# Design review: a minibinder for a Venturia superoxide dismutase domain protein

The target is a superoxide dismutase copper/zinc binding domain-containing protein from Venturia.

Target sequence: MRSSAVLLLCAAVANAQVKMCPLPPANASVPAAVPAPKVSNDPCGAMYIAELKTGSATGSVELSPEETGIEIKVKLTLPAVGMPFMWHIHAKPVPADGNCTGTAAHFDPYAISAGCMCDKSKRQFCQLGDESGKWGNITAGGAFAATYKDEFLSLKTGDKAFVGDKSIVIHSFDNKRIACANITEMKM

Starting binder: MTKDQLDSYKYAGVYLFGYLLKKGDEENLEELMRIYKAGDDKAFAEFVEEQIAKNPKDVDEFMQ

Predicted complex (target, then binder):
Amino acid sequence: MRSSAVLLLCAAVANAQVKMCPLPPANASVPAAVPAPKVSNDPCGAMYIAELKTGSATGSVELSPEETGIEIKVKLTLPAVGMPFMWHIHAKPVPADGNCTGTAAHFDPYAISAGCMCDKSKRQFCQLGDESGKWGNITAGGAFAATYKDEFLSLKTGDKAFVGDKSIVIHSFDNKRIACANITEMKM
Amino acid sequence: MTKDQLDSYKYAGVYLFGYLLKKGDEENLEELMRIYKAGDDKAFAEFVEEQIAKNPKDVDEFMQ
């Protein structure tokens, strides 16, 4: 009795790769990242704020429109443990129950997440909400203050890059969401 | 590699550290710390990129 089972070994597919953005031209098993456009804003337009009141990180994140992009002023008090901390703009607002999980994923209207990690030397290829990727993690507990210019975010309602109805989330080093707050318009 | 690129790999290394810790991957966690302590920036960047690339969907979900 002859039975030859030919075992057809399919070669394992090469690892799907997360690379620093922009993608290298060689070995690009991941689609090339599309650069985010710089955003035009009205410098006289409304300002926005997220007030972090109920988590283990407290303070504020203020967003001001500029001719190109926005200015972000961060003033936080971080816990004594859990550093380095990360922070992002998340796609959905904080639910009524305050559970930061309900803010969903990072704000990523250009779908970078499947392609690459943020390279802060080329911020046009980062997820729009990846602010700690753009500027760096917060490496110490206690008081933290910084001012950034993010050229890729909008405070004009209806723009693809509009963040005025999104949320801010602070993460500890293990990526637990330790505080979150809605971005809301500052009333004059 | 530029200083900004190195800084970006260092920040990605924090995500990798947290991911490996959650997975209980003690061997790669020890290797990550060994390379970091050695100050070999090129080896560090290569290790971070390689480890993230092994489970890119899992790491991406962890980063959220």

None of these binders has been made or assayed; all structures and binding effects are computed predictions.

## Y11F

With Y11F in place, the binder is predicted to underperform the parent sequence, here the starting design. Y11, in binder helix 1, rests against target N137. Removing its hydroxyl leaves no reliable pose, so the contacts cannot explain the loss. Tyrosine stays.

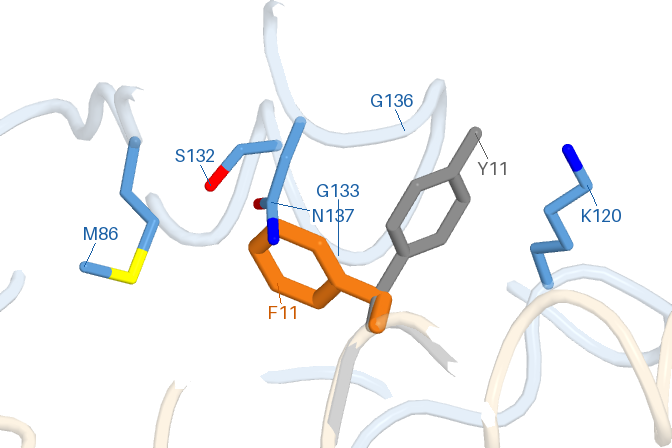
Y11F overlaid on the parent pose near target S132, G133 and N137, with the old side chain gray, the new one orange and target residues blue. Here and below, any dashes link polar atoms that lie close in one sampled model; only those that persist from model to model count as bonds in the text.

## D4Y+E49N

D4Y+E49N is a predicted impairment on this target. Binder D4, in helix 1, lies against target K120 and S121, while E49, in helix 3, only grazes target V18, K19 and M20. The candidate cannot be placed confidently. Losing an acid beside a lysine is a plausible cause, but the substitutions are not separated. Neither is kept.

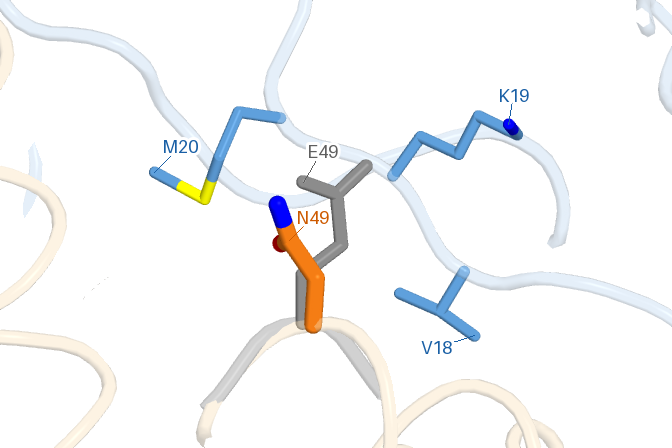
E49N overlaid on the parent pose, with target V18, K19 and M20.

## F62Y

Next to the parent sequence, the F62Y candidate is predicted to bind better. This helix 3 residue keeps its packing and backbone hydrogen bond with target N175, and gains a hydrogen bond to the backbone of target D174. The added hydroxyl probably helps, although the pose also shifts and binder Y11 gains a bond to target S132. F62Y is carried forward.

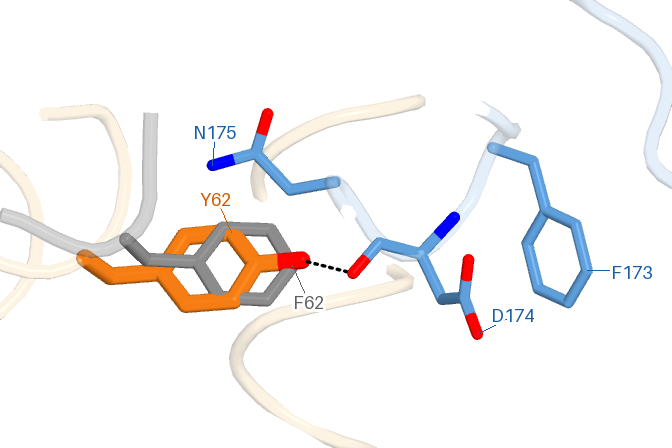
F62Y beside target F173, D174 and N175.

## S8F

Following S8F, predicted binding is sharply reduced. Binder S8, in helix 1, hydrogen-bonds to the backbone of target K120. Phenylalanine lacks the hydroxyl and may be too bulky to sit so near the main chain. No dependable pose emerges, and serine stays.

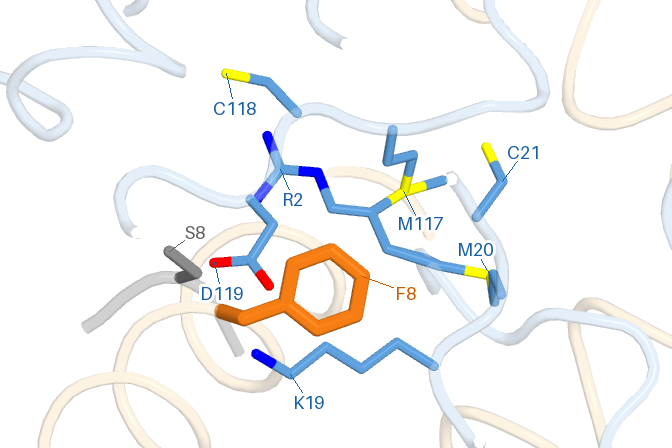
S8F with target M20, C21, M117, C118 and D119.

## D7N

D7N is classed as strongly affinity-reducing in the prediction. Binder D7, in helix 1, forms a salt bridge with target K120; asparagine makes no lasting contact, and the binder moves. Since the two side chains are similar in size, the lost charge is the likely cause. D7 is retained.

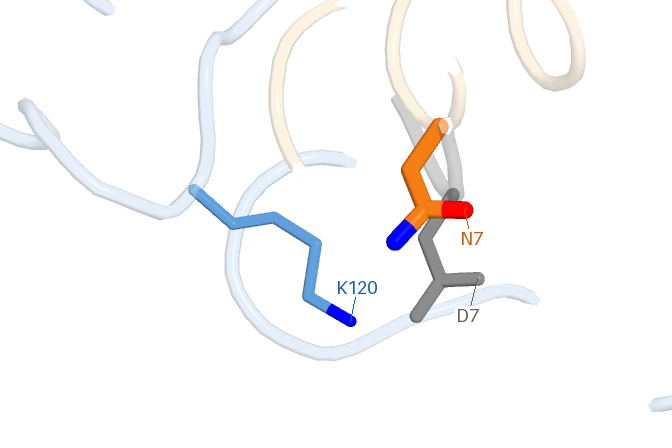
D7N beside target K120.

## Y62A

Modelled binding with Y62A worsens. Alanine preserves the backbone bond to target N175 but loses the packing there and the bond to target D174. The binder repositions, and its Y11 and Y15 lose hydrogen bonds. New packing by binder P56 and M63 apparently does not compensate, so Y62 stays.

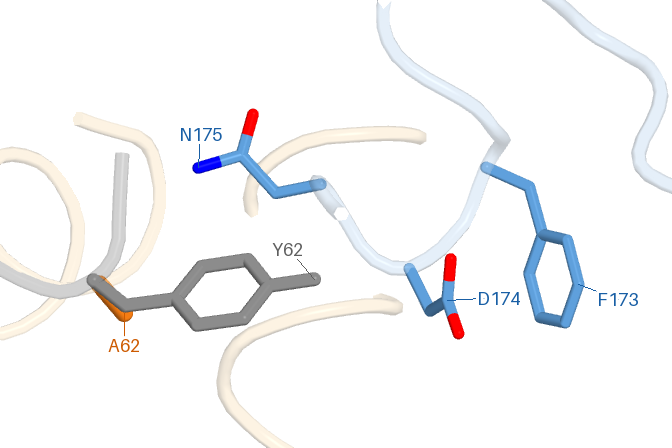
Y62A with target F173, D174 and N175.

## M63R

With M63R in place, the binder is expected to outbind the parent sequence. Like methionine, arginine at this helix 3 position touches target M117 and bonds through its backbone to target H106 and N175. It adds a salt bridge to target D130 and a hydrogen bond to the backbone of target C116. These seem to outweigh the bonds binder Y11 loses to target S132 and G133. M63R is adopted.

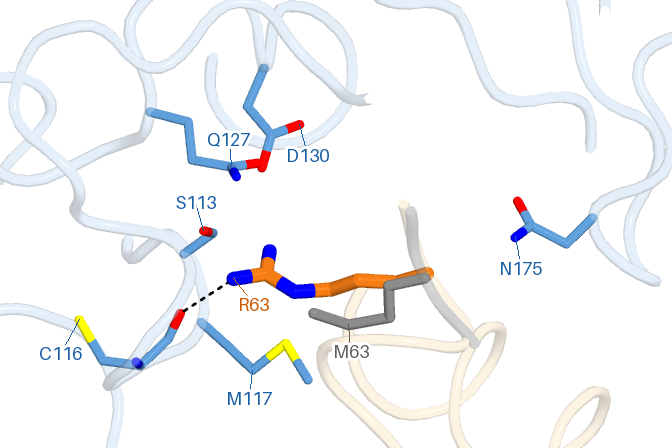
M63R among target C116, M117, D130 and N175.

## R63S

R63S is a large predicted impairment. The backbone bonds to target H106 and N175 survive, but the contacts with target C116, M117 and D130 vanish and the pose changes. The site appears to reward a long, positive side chain, and R63 remains.

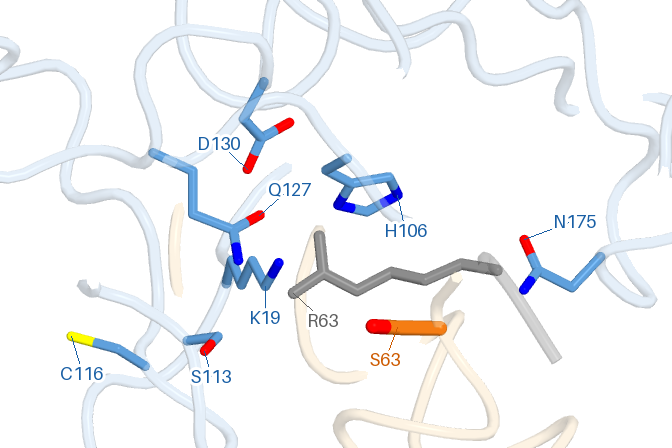
R63S with target H106, C116, D130 and N175.

## D7W+I52A

Compared with the parent sequence, D7W+I52A is predicted to bind far worse. Tryptophan cannot form the salt bridge to target K120, and alanine shortens a helix 3 side chain that lies against target V18 and M117. The candidate has no trustworthy pose. D7N suggests that the charge loss could suffice, leaving the share of I52A unknown. Both are dropped.

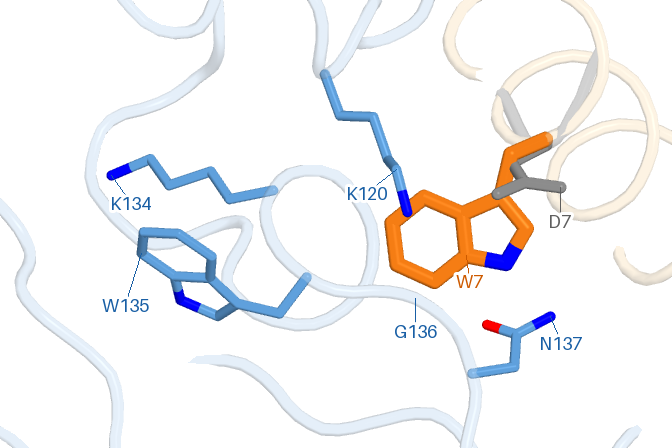
D7W overlaid on the parent pose, with target K120, K134 and W135.

## P56F+V59F

Following P56F+V59F, computed binding is enhanced. In binder helix 3, position 56 trades contact with target V18 for A114, while position 59 goes from brushing target M117 to packing against it. The larger rings plausibly bury more surface, and replacing proline may also affect the helix. Neither substitution can be credited alone, and both are carried forward.

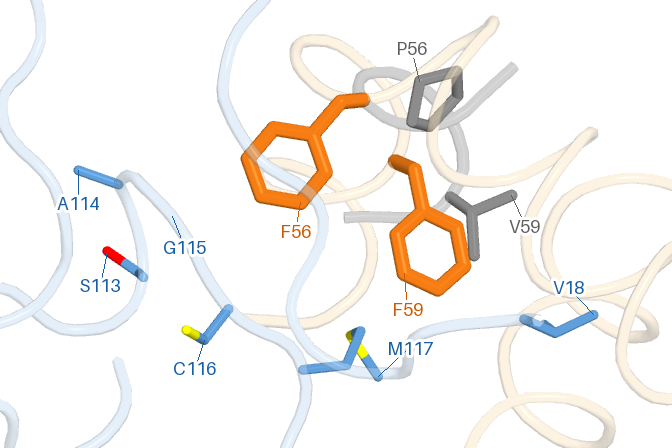
P56F+V59F with target V18, A114, G115 and M117.

## D7Q

The prediction classes D7Q as strongly affinity-reducing. Binder D7 both packs and pairs with target K120, whereas the glutamine candidate finds no reliable placement. A longer neutral amide fails as asparagine does, again pointing to charge. D7 stays.

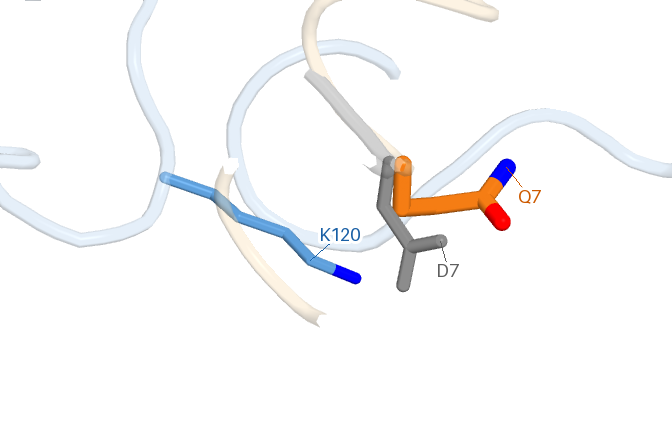
D7Q overlaid on the parent pose beside target K120.

## Y62F

Predicted binding with Y62F worsens greatly. The residue keeps its contacts with target N175 but loses the bond to the backbone of target D174, and binder Q64 loses a bond to target Q127. This reversal supports the reading of F62Y: the hydroxyl seems to supply something the ring alone cannot. Y62 is retained.

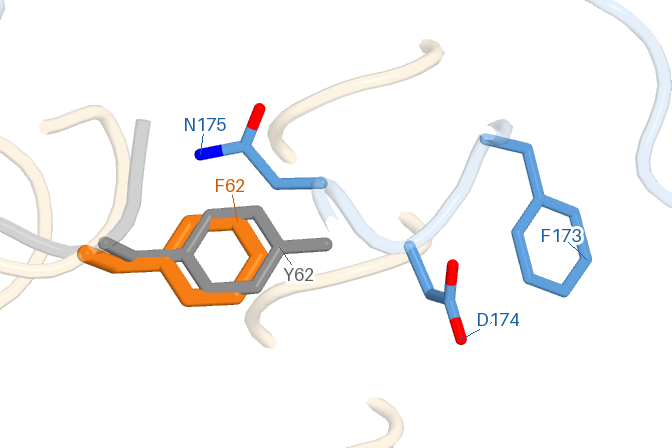
Y62F beside target F173, D174 and N175.

## Y11F+D60S

With Y11F+D60S in place, the binder is predicted to outbind the parent sequence. Binder Y11 hydrogen-bonds to target H88, D130 and G133; phenylalanine gives up these bonds and lies against target G136 and N137. In helix 3, D60 hardly reaches target S113, whereas serine bonds to the backbone of target G115. Binder D4 also gains a salt bridge to target K120, while R63 loses its bond to target C116.

Y11F alone is unfavorable in the starting design, so D60S may drive the gain, but the background has changed and no candidate isolates D60S. Both substitutions are adopted.

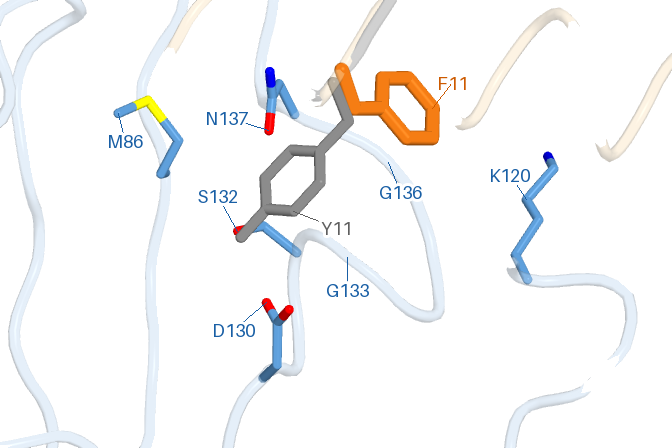
Y11F with target D130, G133, G136 and N137.

## S8N

S8N is a severe predicted impairment. Asparagine exchanges serine's bond to the target K120 backbone for a hydrogen bond and packing with target D119. The binder shifts, its D4 loses contact with K120, and its D7 no longer packs there. Together with S8F, this suggests that larger side chains fit poorly even when polar. S8 stays.

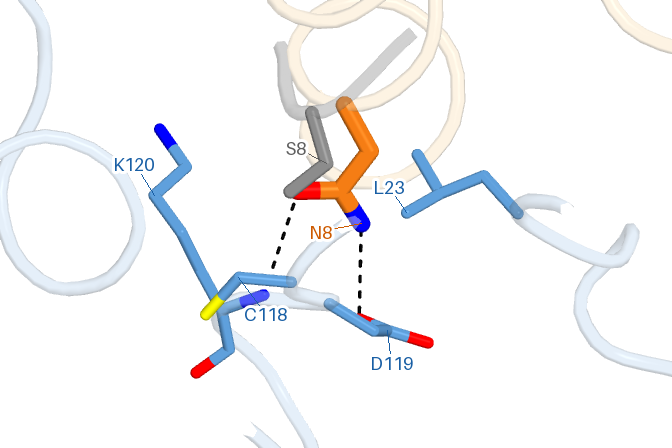
S8N beside target C118, D119 and K120.

## F56K

Next to the parent sequence, the F56K candidate is expected to bind far worse. Binder F56 now sits against target P25, V30 and G115, a largely nonpolar patch that probably suits a ring better than a flexible, charged lysine. No convincing pose is found, and F56 remains.

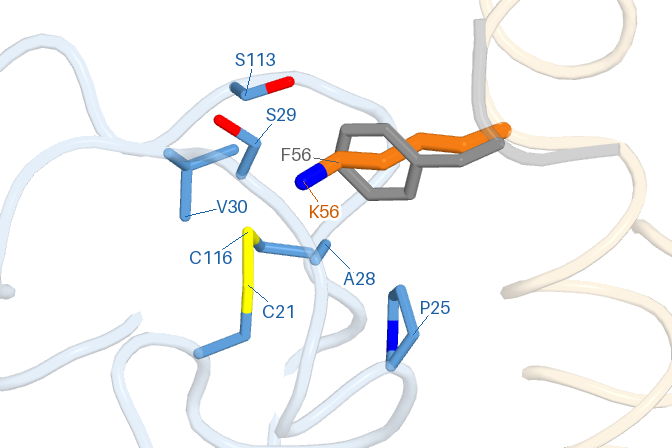
F56K overlaid on the parent pose, with target P25, A28 and V30.

## F62Y+M63R+P56F+V59F+Y11F+D60S

The best design overall combines these substitutions. It has a confidently modelled interface and is predicted to bind far better than the starting binder.

Final binder: MTKDQLDSYKFAGVYLFGYLLKKGDEENLEELMRIYKAGDDKAFAEFVEEQIAKNFKDFSEYRQ

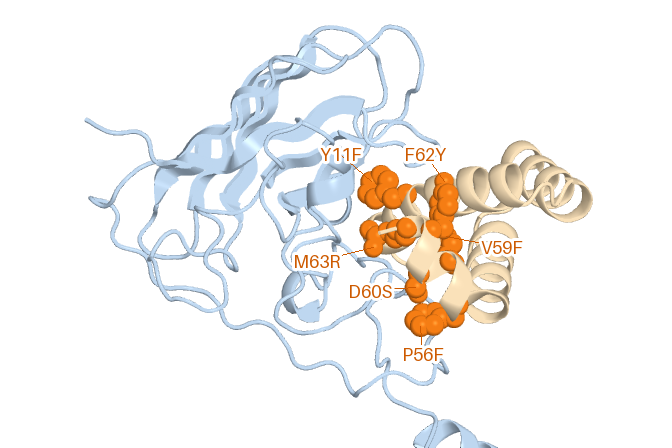
The final complex, with the target pale blue, the binder pale orange and the side chains that differ from the start as orange spheres.

## What the predictions favor

In binder helix 1, the predictions favor an acidic D7 and a small, hydrogen-bonding S8 around target K120, with weaker evidence for an acid at position 4. The choice between tyrosine and phenylalanine at 11 is unresolved. Binder V14, F17 and L21 cover target F173, and binder Y15 bonds to target H88, but no candidate varies these positions.

In helix 3, they favor aromatic residues at 56 and 59 against target P25, V30, G115 and M117, a tyrosine at 62 to reach the target D174 backbone, and an arginine at 63 to pair with target D130. Serine at 60 adds a bond to target G115, although it, like F59, is supported only as part of a pair.

The changes to avoid are neutralizing binder D7, enlarging S8, placing lysine at 56, removing the Y62 hydroxyl and cutting R63 down to a short, neutral side chain.